An antibody Fv against MTBMA_c00490, step by step

Our target was MTBMA_c00490, an uncharacterized protein from Methanothermobacter marburgensis: MEVFDMKSFLGDEVIVRQSSGYSCGPAALATVLRNLGVHCSEAELAELAGTDESGTTMYGLILAATSKGVSARGVRMEISDLRRNHIAFVRYGDTAHYTVVLSVDDRNITLADPAMGRIRIRRDIFSKIFTGNVLVVEREED

The starting binder was this antibody Fv: VH: QVQLQESGPGLVKPSQTLSLTCSFSGFSLSTSAYGVGWIRQPSGKGLEWLAHIYWDDDKKYNPSLKSRLTISKDTSKNQVSLKITSVTAADTAVYFCARSLWMIHLFDSWGQGTLVTVSS VL: DIQMTQSTSSLSASVGDRVTITCRASQSIDFYLNWYQQKPGKAVKLLIYWADVLESGVPSRFSGSGSGTDYTLTISSLQQEDFATYFCQQSLSSPWTFGQGTKLEIK

This is the structural model for those sequences.
């Protein structure tokens, strides 16, 4: 039985899971940094980003990312613009959440979600909660 | 397969404390962002949410009942407990436990319920 | 608290009928509306979440619609197993409140 056709399943990527209801930002950033070859903990990133019980601002995540030597910027996107390692900002009622895009195809999005693990969700369902705000994290060019 | 099962005393006298236990399998509160909540249904009436506890020990209570409710978990046993103090006949109901996703406040798996009658 | 009202407490219908059950919120709940099915002696079953998304394994004859304050559950061709009580529930803000239920009975 699955909610939203979302289902945890195993894959090759390491997903940093959130340790509390407000640490999804640092966990998402840790996942993406790991995929870029930069290893740091959720706890370290939470300190750098200024995470508290209200959550984490995108500006805070940008500061944390740049202190780890990668570039980061906030961008508005449509679902069709989402690519692997984009950190999407979503909202469900008064709850805000960061989740990592692994892939997008014509019907589904696969996420490395700090709360749920690796999940697949239909694009039309994701569109109900996606704010259009995305954190893009990239290694700098040589 | 996700399963939840309630256990309780069946019969409780007025003014006593009602204790309920939810035993579950197919998920864990140690490594996943789930919660377990309690919902009750008086005979012939609707459903009333009582309380939730989440994997990170965050707890939410229905404000109308908060002073009488205590929710707790034993993660190693996959159990969640609810206590309701100072019960009256108005607390006679079927009590359900159900799983919820932390961020998404809906109940995707339910137990079958346990009847508790408050009577002299 | 957001109050959920199901104005019809009981509805009689025959197998094959199209049935609509309504639910109204005391304030806008956007799409944060879920539908549940309850049969005596059985676990409550989630049918529809976020107003119109069908839960996995639920027959396609069930559908949901609505926005703002007014929501409906529709069963397009009623089956014998669909006679049950149906509850709406809002998931926008705590406390997570339910409607009073609509009992669907055999005519």
């Amino acid at each position: 039985m699955e909610v939203f056709d979302m289902k945890s399943f195993l894959g090759d990527e390491v997903i940093v899971r959130q340790s509390s209801g407000y640490s999804c930002g640092p966990a998402a950033l840790a996942t993406v940094l790991r995929n870029l070859g930069v290893h740091c903990s959720e706890a370290e990133l939470a300190e750098l980003a200024g995470t508290d019980e209200s959550g984490t601002t995108m500006y805070g995540l940008i500061l944390a990312a740049t202190s780890k030597g990668v570039s980061a910027r906030g961008v508005r996107m449509e679902i069709s613009d989402l690519r692997r390692n984009h950190i999407a900002f979503v909202r469900y009622g008064d709850t805000a959440h960061y989740t990592v895009v692994l892939s997008v195809d014509d019907r589904n999005i696969t996420l490395a979600d700090p709360a749920m693990g690796r999940i697949r969700i239909r694009r039309d369902i994701f569109s109900k909660i996606f704010t259009g705000n995305v954190l893009v994290v990239e290694r700098e060019e040589d | 397969q996700v399963q939840l099962q309630e256990s309780g005393p069946g019969l409780v006298k007025p003014s006593q404390t009602l204790s309920l236990t939810c035993s579950f399998s197919g998920f864990s509160l140690s490594t996943s962002a789930y919660g377990v909540g309690w919902i009750r249904q008086p005979s012939g009436k609707g459903l009333e949410w009582l309380a939730h506890i989440y994997w990170d020990d965050d707890k939410k209570y229905n404000p109308s009942l908060k002073s009488r409710l205590t929710i707790s978990k034993d993660t190693s046993k996959n159990q969640v407990s609810l206590k309701i103090t100072s019960v009256t006949a108005a607390d006679t109901a079927v009590y359900f436990c159900a799983r919820s996703l932390w961020m998404i406040h809906l109940f995707d798996s339910w137990g079958q319920g346990t009847l508790v009658t408050v009577s002299s | 608290d957001i109050q959920m009202t199901q104005s019809t407490s009981s509805l009689s219908a025959s197998v094959g009928d199209r049935v609509t059950i309504t639910c109204r919120a005391s304030q806008s709940i956007d799409f944060y509306l879920n539908w549940y099915q309850q049969k005596p002696g059985k676990a409550v079953k989630l049918l529809i979440y976020w107003a119109d998304v069908l839960e996995s394994g639920v027959p396609s004859r069930f559908s949901g619609s609505g926005s703002g304050t007014d929501y409906t559950l529709t069963i397009s061709s009623l089956q014998q197993e669909d006679f049950a009580t149906y509850f709406c529930q809002q998931s926008l803000s705590s406390p997570w409140t339910f409607g009073q239920g609509t009992k669907l009975e055999i005519k």

The site spanned target loops around S20 and A115, strand residue Y92 with neighboring G93, and a helical patch of I125, K128 and I129. I'll prefix heavy-chain residues with H: and light-chain residues with L:, leaving target residues bare and numbering each chain sequentially. All the structures and binding effects here were computed, so please don't take them as experimental findings. Each step was built on and compared with the reference, meaning the best design so far.

We began with H:W102I and L:Y49I, and this sequence was predicted to bind more loosely. The CDR-H3 tryptophan had spanned G21, T95 and A115, whereas the smaller isoleucine reached only M116. Framework position L:49 traded F4 for V3 and I125. The binder shifted, and H:D56 lost its hydrogen bond to the G21 backbone.

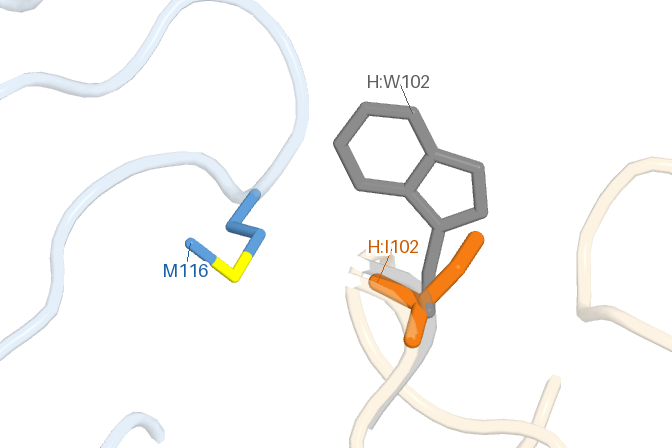
H:W102I near M116, with the old binder overlaid on the new pose, the old side chain gray, the new one orange and the target blue. In every panel, a dashed line is a polar contact in that particular model; some don't hold up in repeat predictions, and the text doesn't count them.

With L:Y32M and L:W50Q, the modelled association was disfavored relative to the reference. The tyrosine had lain against Y92 and G93, and the tryptophan had bridged F4, Y92 and the helical patch. Their flexible replacements ended up around R120 in a different pose, suggesting that one or both rings had anchored the light chain.

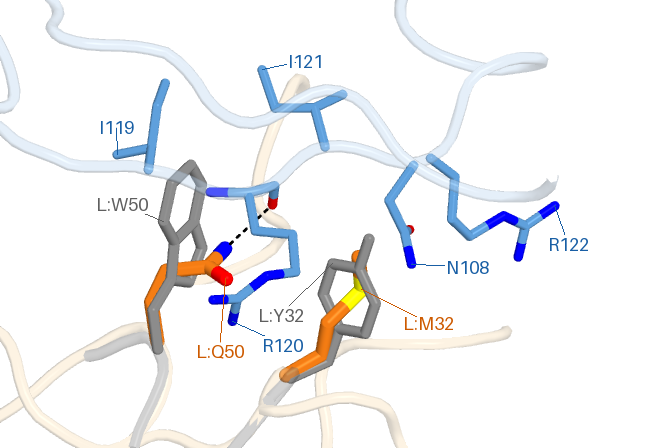
L:W50Q and L:Y32M near R120, I121 and R122, with the old binder overlaid on the new pose.

Next, H:D56S, H:R99V and H:M103N pushed predicted binding sharply downward. The aspartate had hydrogen-bonded to G21, the methionine had nestled against Y92, T95 and H97, and the arginine had lacked a consistent partner. The mutant couldn't be placed reliably, so we have no new contacts to explain the drop.

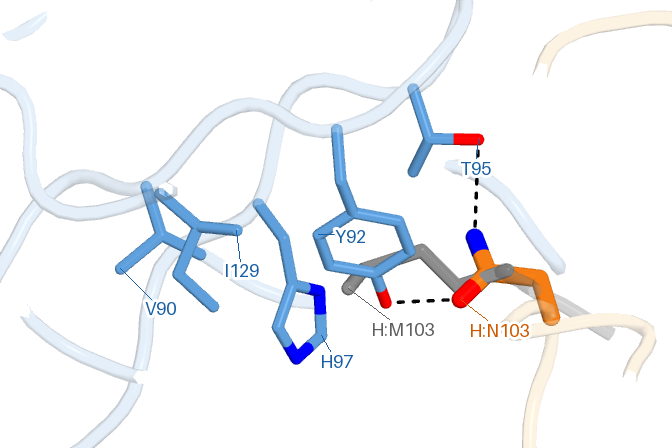
H:M103N with Y92, T95 and H97.

The sequence containing H:S32A, H:W102H and H:I104R was predicted to bind about as tightly as before, and wasn't kept. In CDR-H1, alanine settled against Q18 and A115, its backbone hydrogen-bonding to R17. But histidine only grazed the target, and arginine kept Y92 while losing F4. Gains and losses may have cancelled.

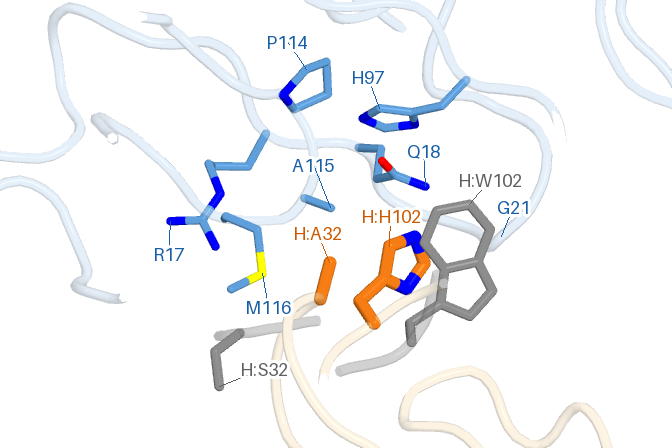
H:W102H and H:S32A with R17, Q18 and A115.

For the binder carrying H:W102H, H:H105N and L:Y32F, the computed association was favored, making it the new reference. H:H102 retained only A115, and position H:105 gave up marginal contact with Y92 and T95. In CDR-L1, removing the hydroxyl cost a hydrogen bond to G93, but the ring lay along R91, Y92 and G93. Perhaps packing mattered more there, though no mutation was tested alone.

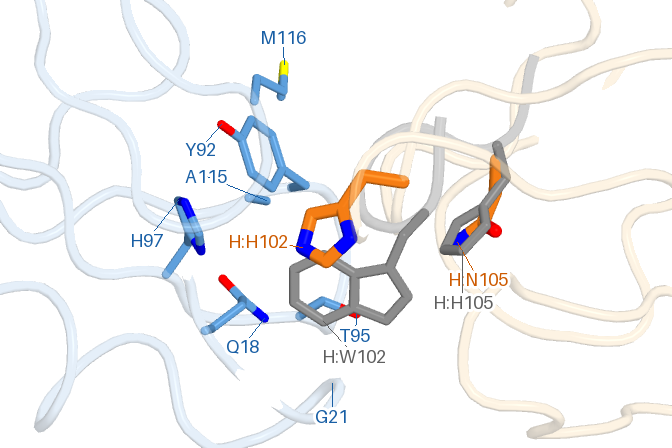
H:W102H and H:H105N with Y92, T95 and A115.

Basically, H:A33L and L:L92N moved predicted binding nowhere. The larger leucine in CDR-H1 reached R17, A115 and M116, where alanine had just brushed A115. In CDR-L3, polar asparagine kept the backbone hydrogen bond with D94 but lost the packing against G93 and D94, possibly offsetting that gain.

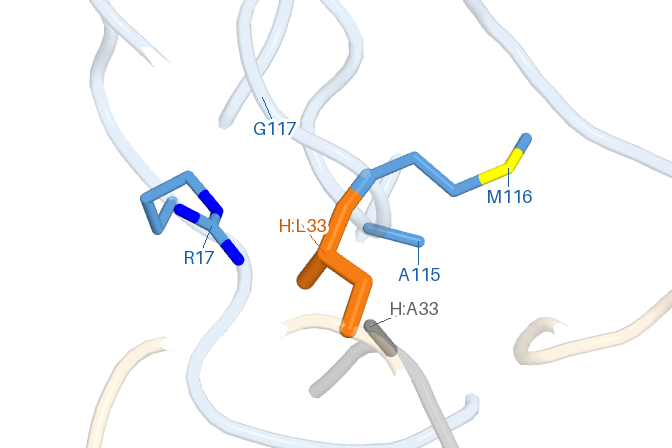
H:A33L with R17, A115 and M116.

With H:H102V and L:E55Y, the sequence was expected to bind with much the same tightness. Valine let go of A115. In CDR-L2, where glutamate had skimmed M1, tyrosine rested on E2 and V3 and hydrogen-bonded to the E2 backbone. This added contact with the target's N-terminus came with no net benefit.

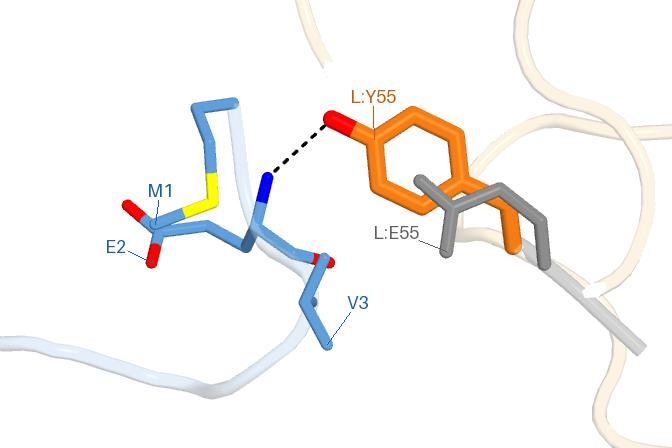
L:E55Y with M1, E2 and V3.

For H:I104F with L:F32N, the modelled association was on par with the reference. The new CDR-H3 phenylalanine kept M116 but exchanged F4 and Y92 for M1. Asparagine replaced the light-chain ring's packing with a hydrogen bond to the G93 backbone, so a ring there seemed dispensable in this combination.

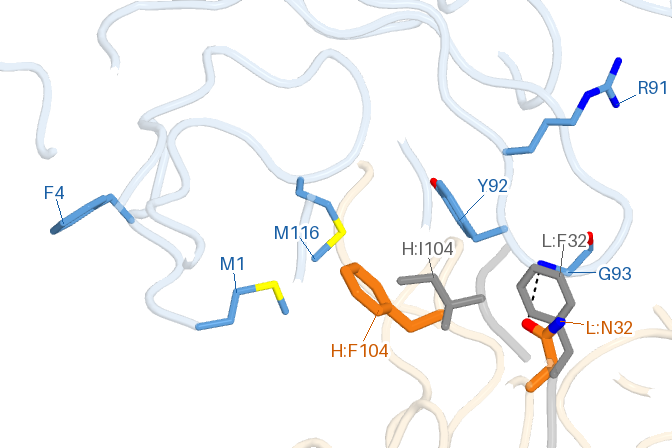
H:I104F and L:F32N with M1, Y92, G93 and M116.

Then H:D108I and L:L92R left predicted binding essentially level. Isoleucine touched E2, where aspartate had made no lasting contact. Arginine preserved the G93 contact and the backbone bond to D94, and its positive charge added a salt bridge with D94. The contacts don't explain why that brought no gain.

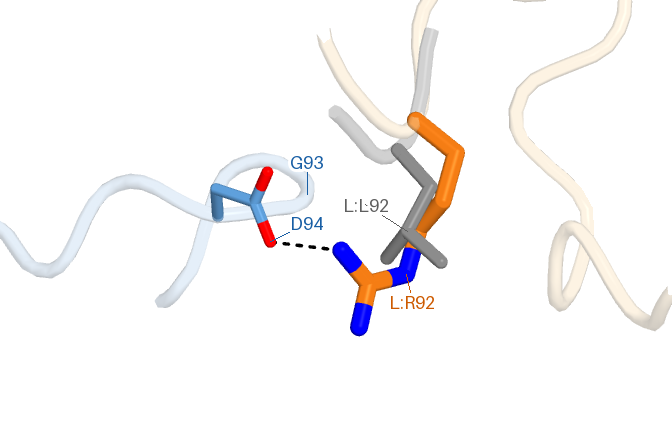
L:L92R with G93 and D94.

The sequence containing H:W55F and H:I104R was predicted to bind more tightly, and became the reference. In CDR-H2, the smaller ring moved from Q18 to S19 and S20, while arginine left F4, Y92 and M116 for M1. H:A33 also gained a backbone hydrogen bond with A115, though that had appeared in neutral steps too. Phenylalanine may have fitted the serine loop better, but we can't separate its effect from the arginine's.

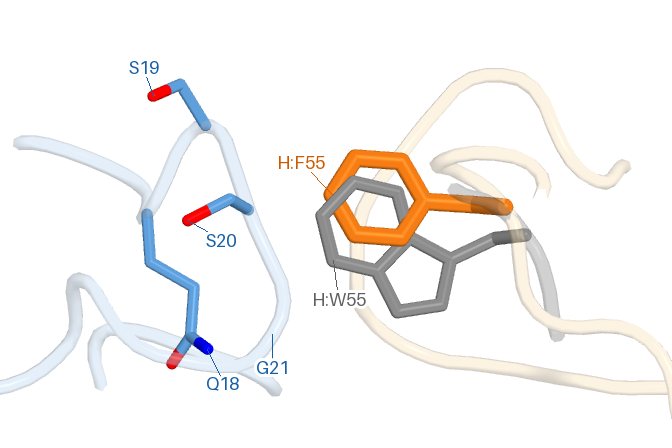
H:W55F with Q18, S19 and S20.

With H:S100T, H:L101I and L:D30I, the computed association was strongly disfavored. Positions H:100 and L:30 had no stable target partner before or after, while H:101 lost M116. H:S32 also lost its hydrogen bonds to P114 and A115. Threonine and isoleucine both branch close to the backbone, so placing them side by side may have distorted CDR-H3.

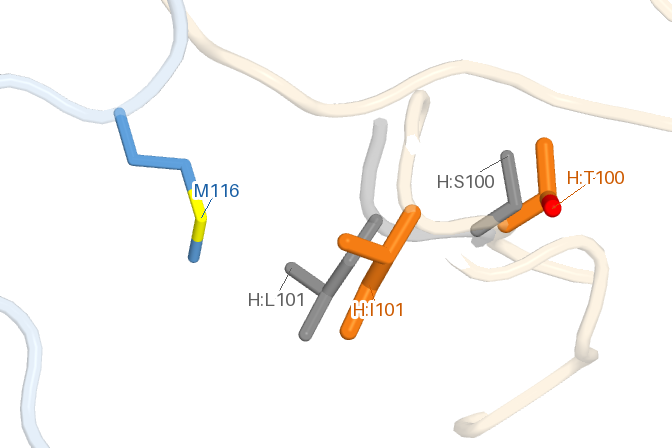
H:L101I and H:S100T with M116.

Together, H:F55N, L:F32H and L:S93K drove predicted binding far downward. Asparagine swapped the ring's packing on S19 and S20 for a hydrogen bond to the S19 backbone. Histidine kept Y92 and G93 and added a hydrogen bond, while lysine, like serine, hardly met D94. Lost packing along the serine loop, including H:Y54 against G21, was a plausible cause.

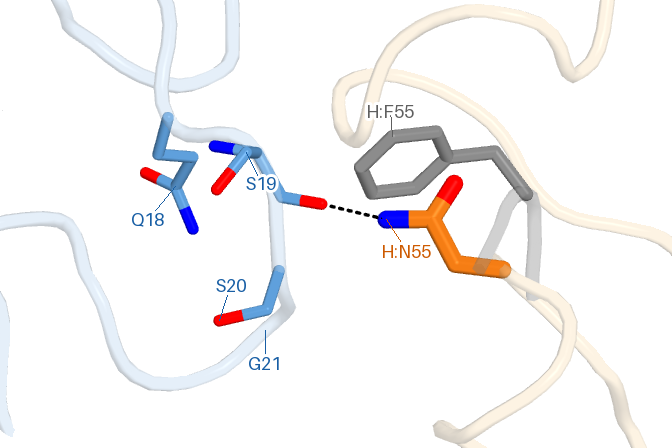
H:F55N with S19, S20 and G21.

The sequence with H:S30T and H:S32A was predicted to bind slightly more tightly, and took over as the reference. Position H:30 still had no firm contact. Alanine kept Q18 and A115 but lacked serine's hydroxyl, which had bonded to the P114 and A115 backbones. Meanwhile H:T31 hydrogen-bonded to R17 and H:H102 reached Y92 and H97, so a subtle reseating may have repaid the loss.

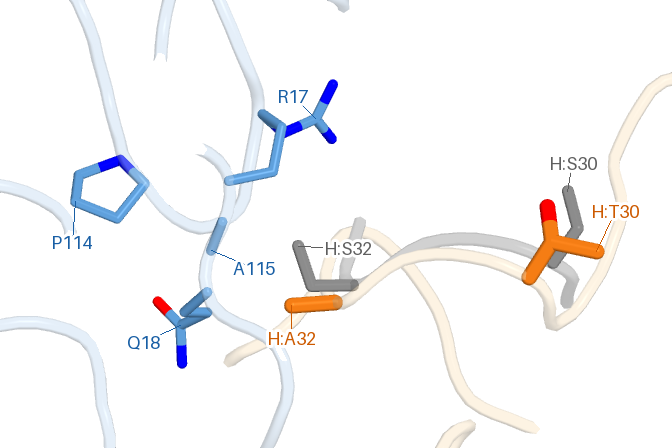
H:S32A and H:S30T with R17, Q18, P114 and A115.

For the binder carrying H:A32L and L:E55M, the modelled association was heavily disfavored. Leucine touched Q18 and S20 instead of Q18 and A115, the pose shifted, and H:Y54 and H:F55 lost their contacts along S19 to G21. Neither residue at L:55 engaged the target steadily. Most likely, leucine was too bulky for the space between the target's loops.

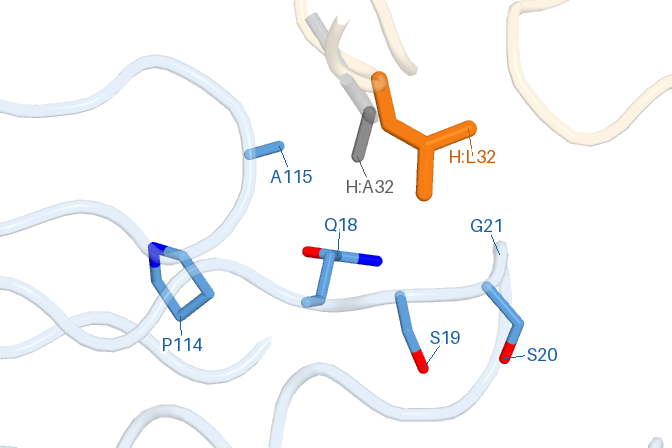
H:A32L with Q18, S20 and A115.

H:A33F and L:L54F sent predicted binding steeply downward. Alanine had touched M116 and shared a backbone hydrogen bond with A115. Phenylalanine leaned on both residues but lost that bond, and the binder moved, breaking the link from H:T31 to R17. Position L:54 stayed out of the interface, so crowding at CDR-H1 seemed the likelier cause.

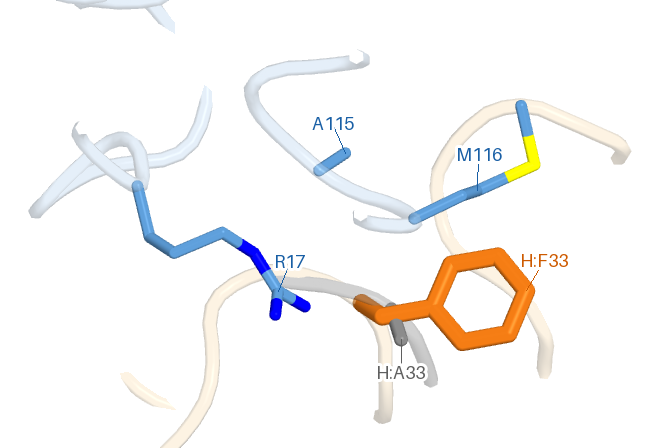
H:A33F with R17, A115 and M116.

With H:H102Y, H:M103W and L:E55I, the sequence was predicted to bind more loosely. Tyrosine gave up Y92 but hydrogen-bonded to Q18 and G21, tryptophan spread beyond Y92 to G21 and T95, and isoleucine found M1. Yet the pose shifted, costing the hydrogen bonds from H:T31 to R17 and L:L92 to D94. The larger rings may have won local contacts at the expense of overall fit.

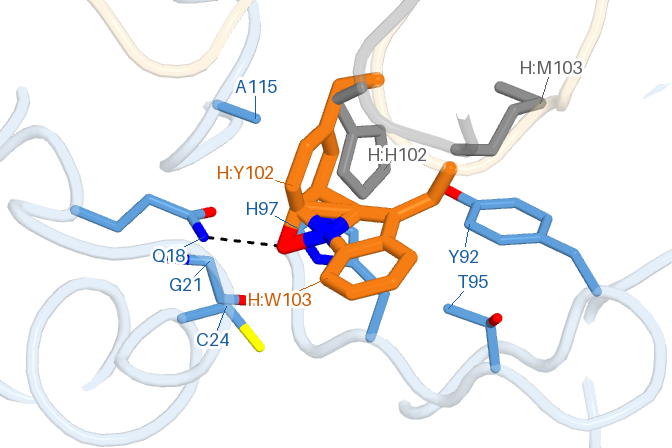
H:H102Y and H:M103W with Q18, G21, Y92 and H97.

So the best design carried H:S30T, H:S32A, H:W55F, H:W102H, H:I104R, H:H105N and L:Y32F. Its interface was confidently modelled, and it was predicted to bind far better than the starting antibody.

Here is its sequence: VH: QVQLQESGPGLVKPSQTLSLTCSFSGFSLTTAAYGVGWIRQPSGKGLEWLAHIYFDDDKKYNPSLKSRLTISKDTSKNQVSLKITSVTAADTAVYFCARSLHMRNLFDSWGQGTLVTVSS VL: DIQMTQSTSSLSASVGDRVTITCRASQSIDFFLNWYQQKPGKAVKLLIYWADVLESGVPSRFSGSGSGTDYTLTISSLQQEDFATYFCQQSLSSPWTFGQGTKLEIK

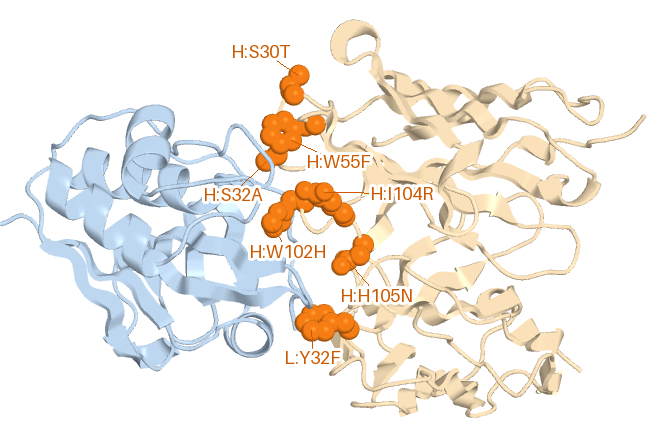
The final complex, with the target pale blue, the binder pale orange and the side chains changed from the start as orange spheres.

What did this target want from a binder? Against R17, Q18, A115 and M116, the predictions favored a compact CDR-H1, with H:T31 supplying a hydrogen bond and alanines at H:32 and H:33 letting the backbone approach. Along S19 to G21, they favored aromatic packing from H:Y54 and H:F55 beside the hydrogen-bonding H:D56. Around Y92, they favored the moderately sized H:H102, H:M103 and L:F32, with the L:L92 backbone bonded to D94. The helical patch was met by hydrophobic L:F31, L:W50 and L:V53 and a salt bridge from L:D52 to K128, although among those only L:W50 was ever mutated.

Because the mutations came in groups, the warnings are inferences. The predictions argued against leucine at H:32, phenylalanine at H:33 (where leucine was tolerated), branching near the backbone at H:100 and H:101, enlarging H:102 and H:103 together, and polar amides at H:55, H:103 or L:50. Above all, they favored side chains that preserved the fit across the whole site over those that simply added contacts.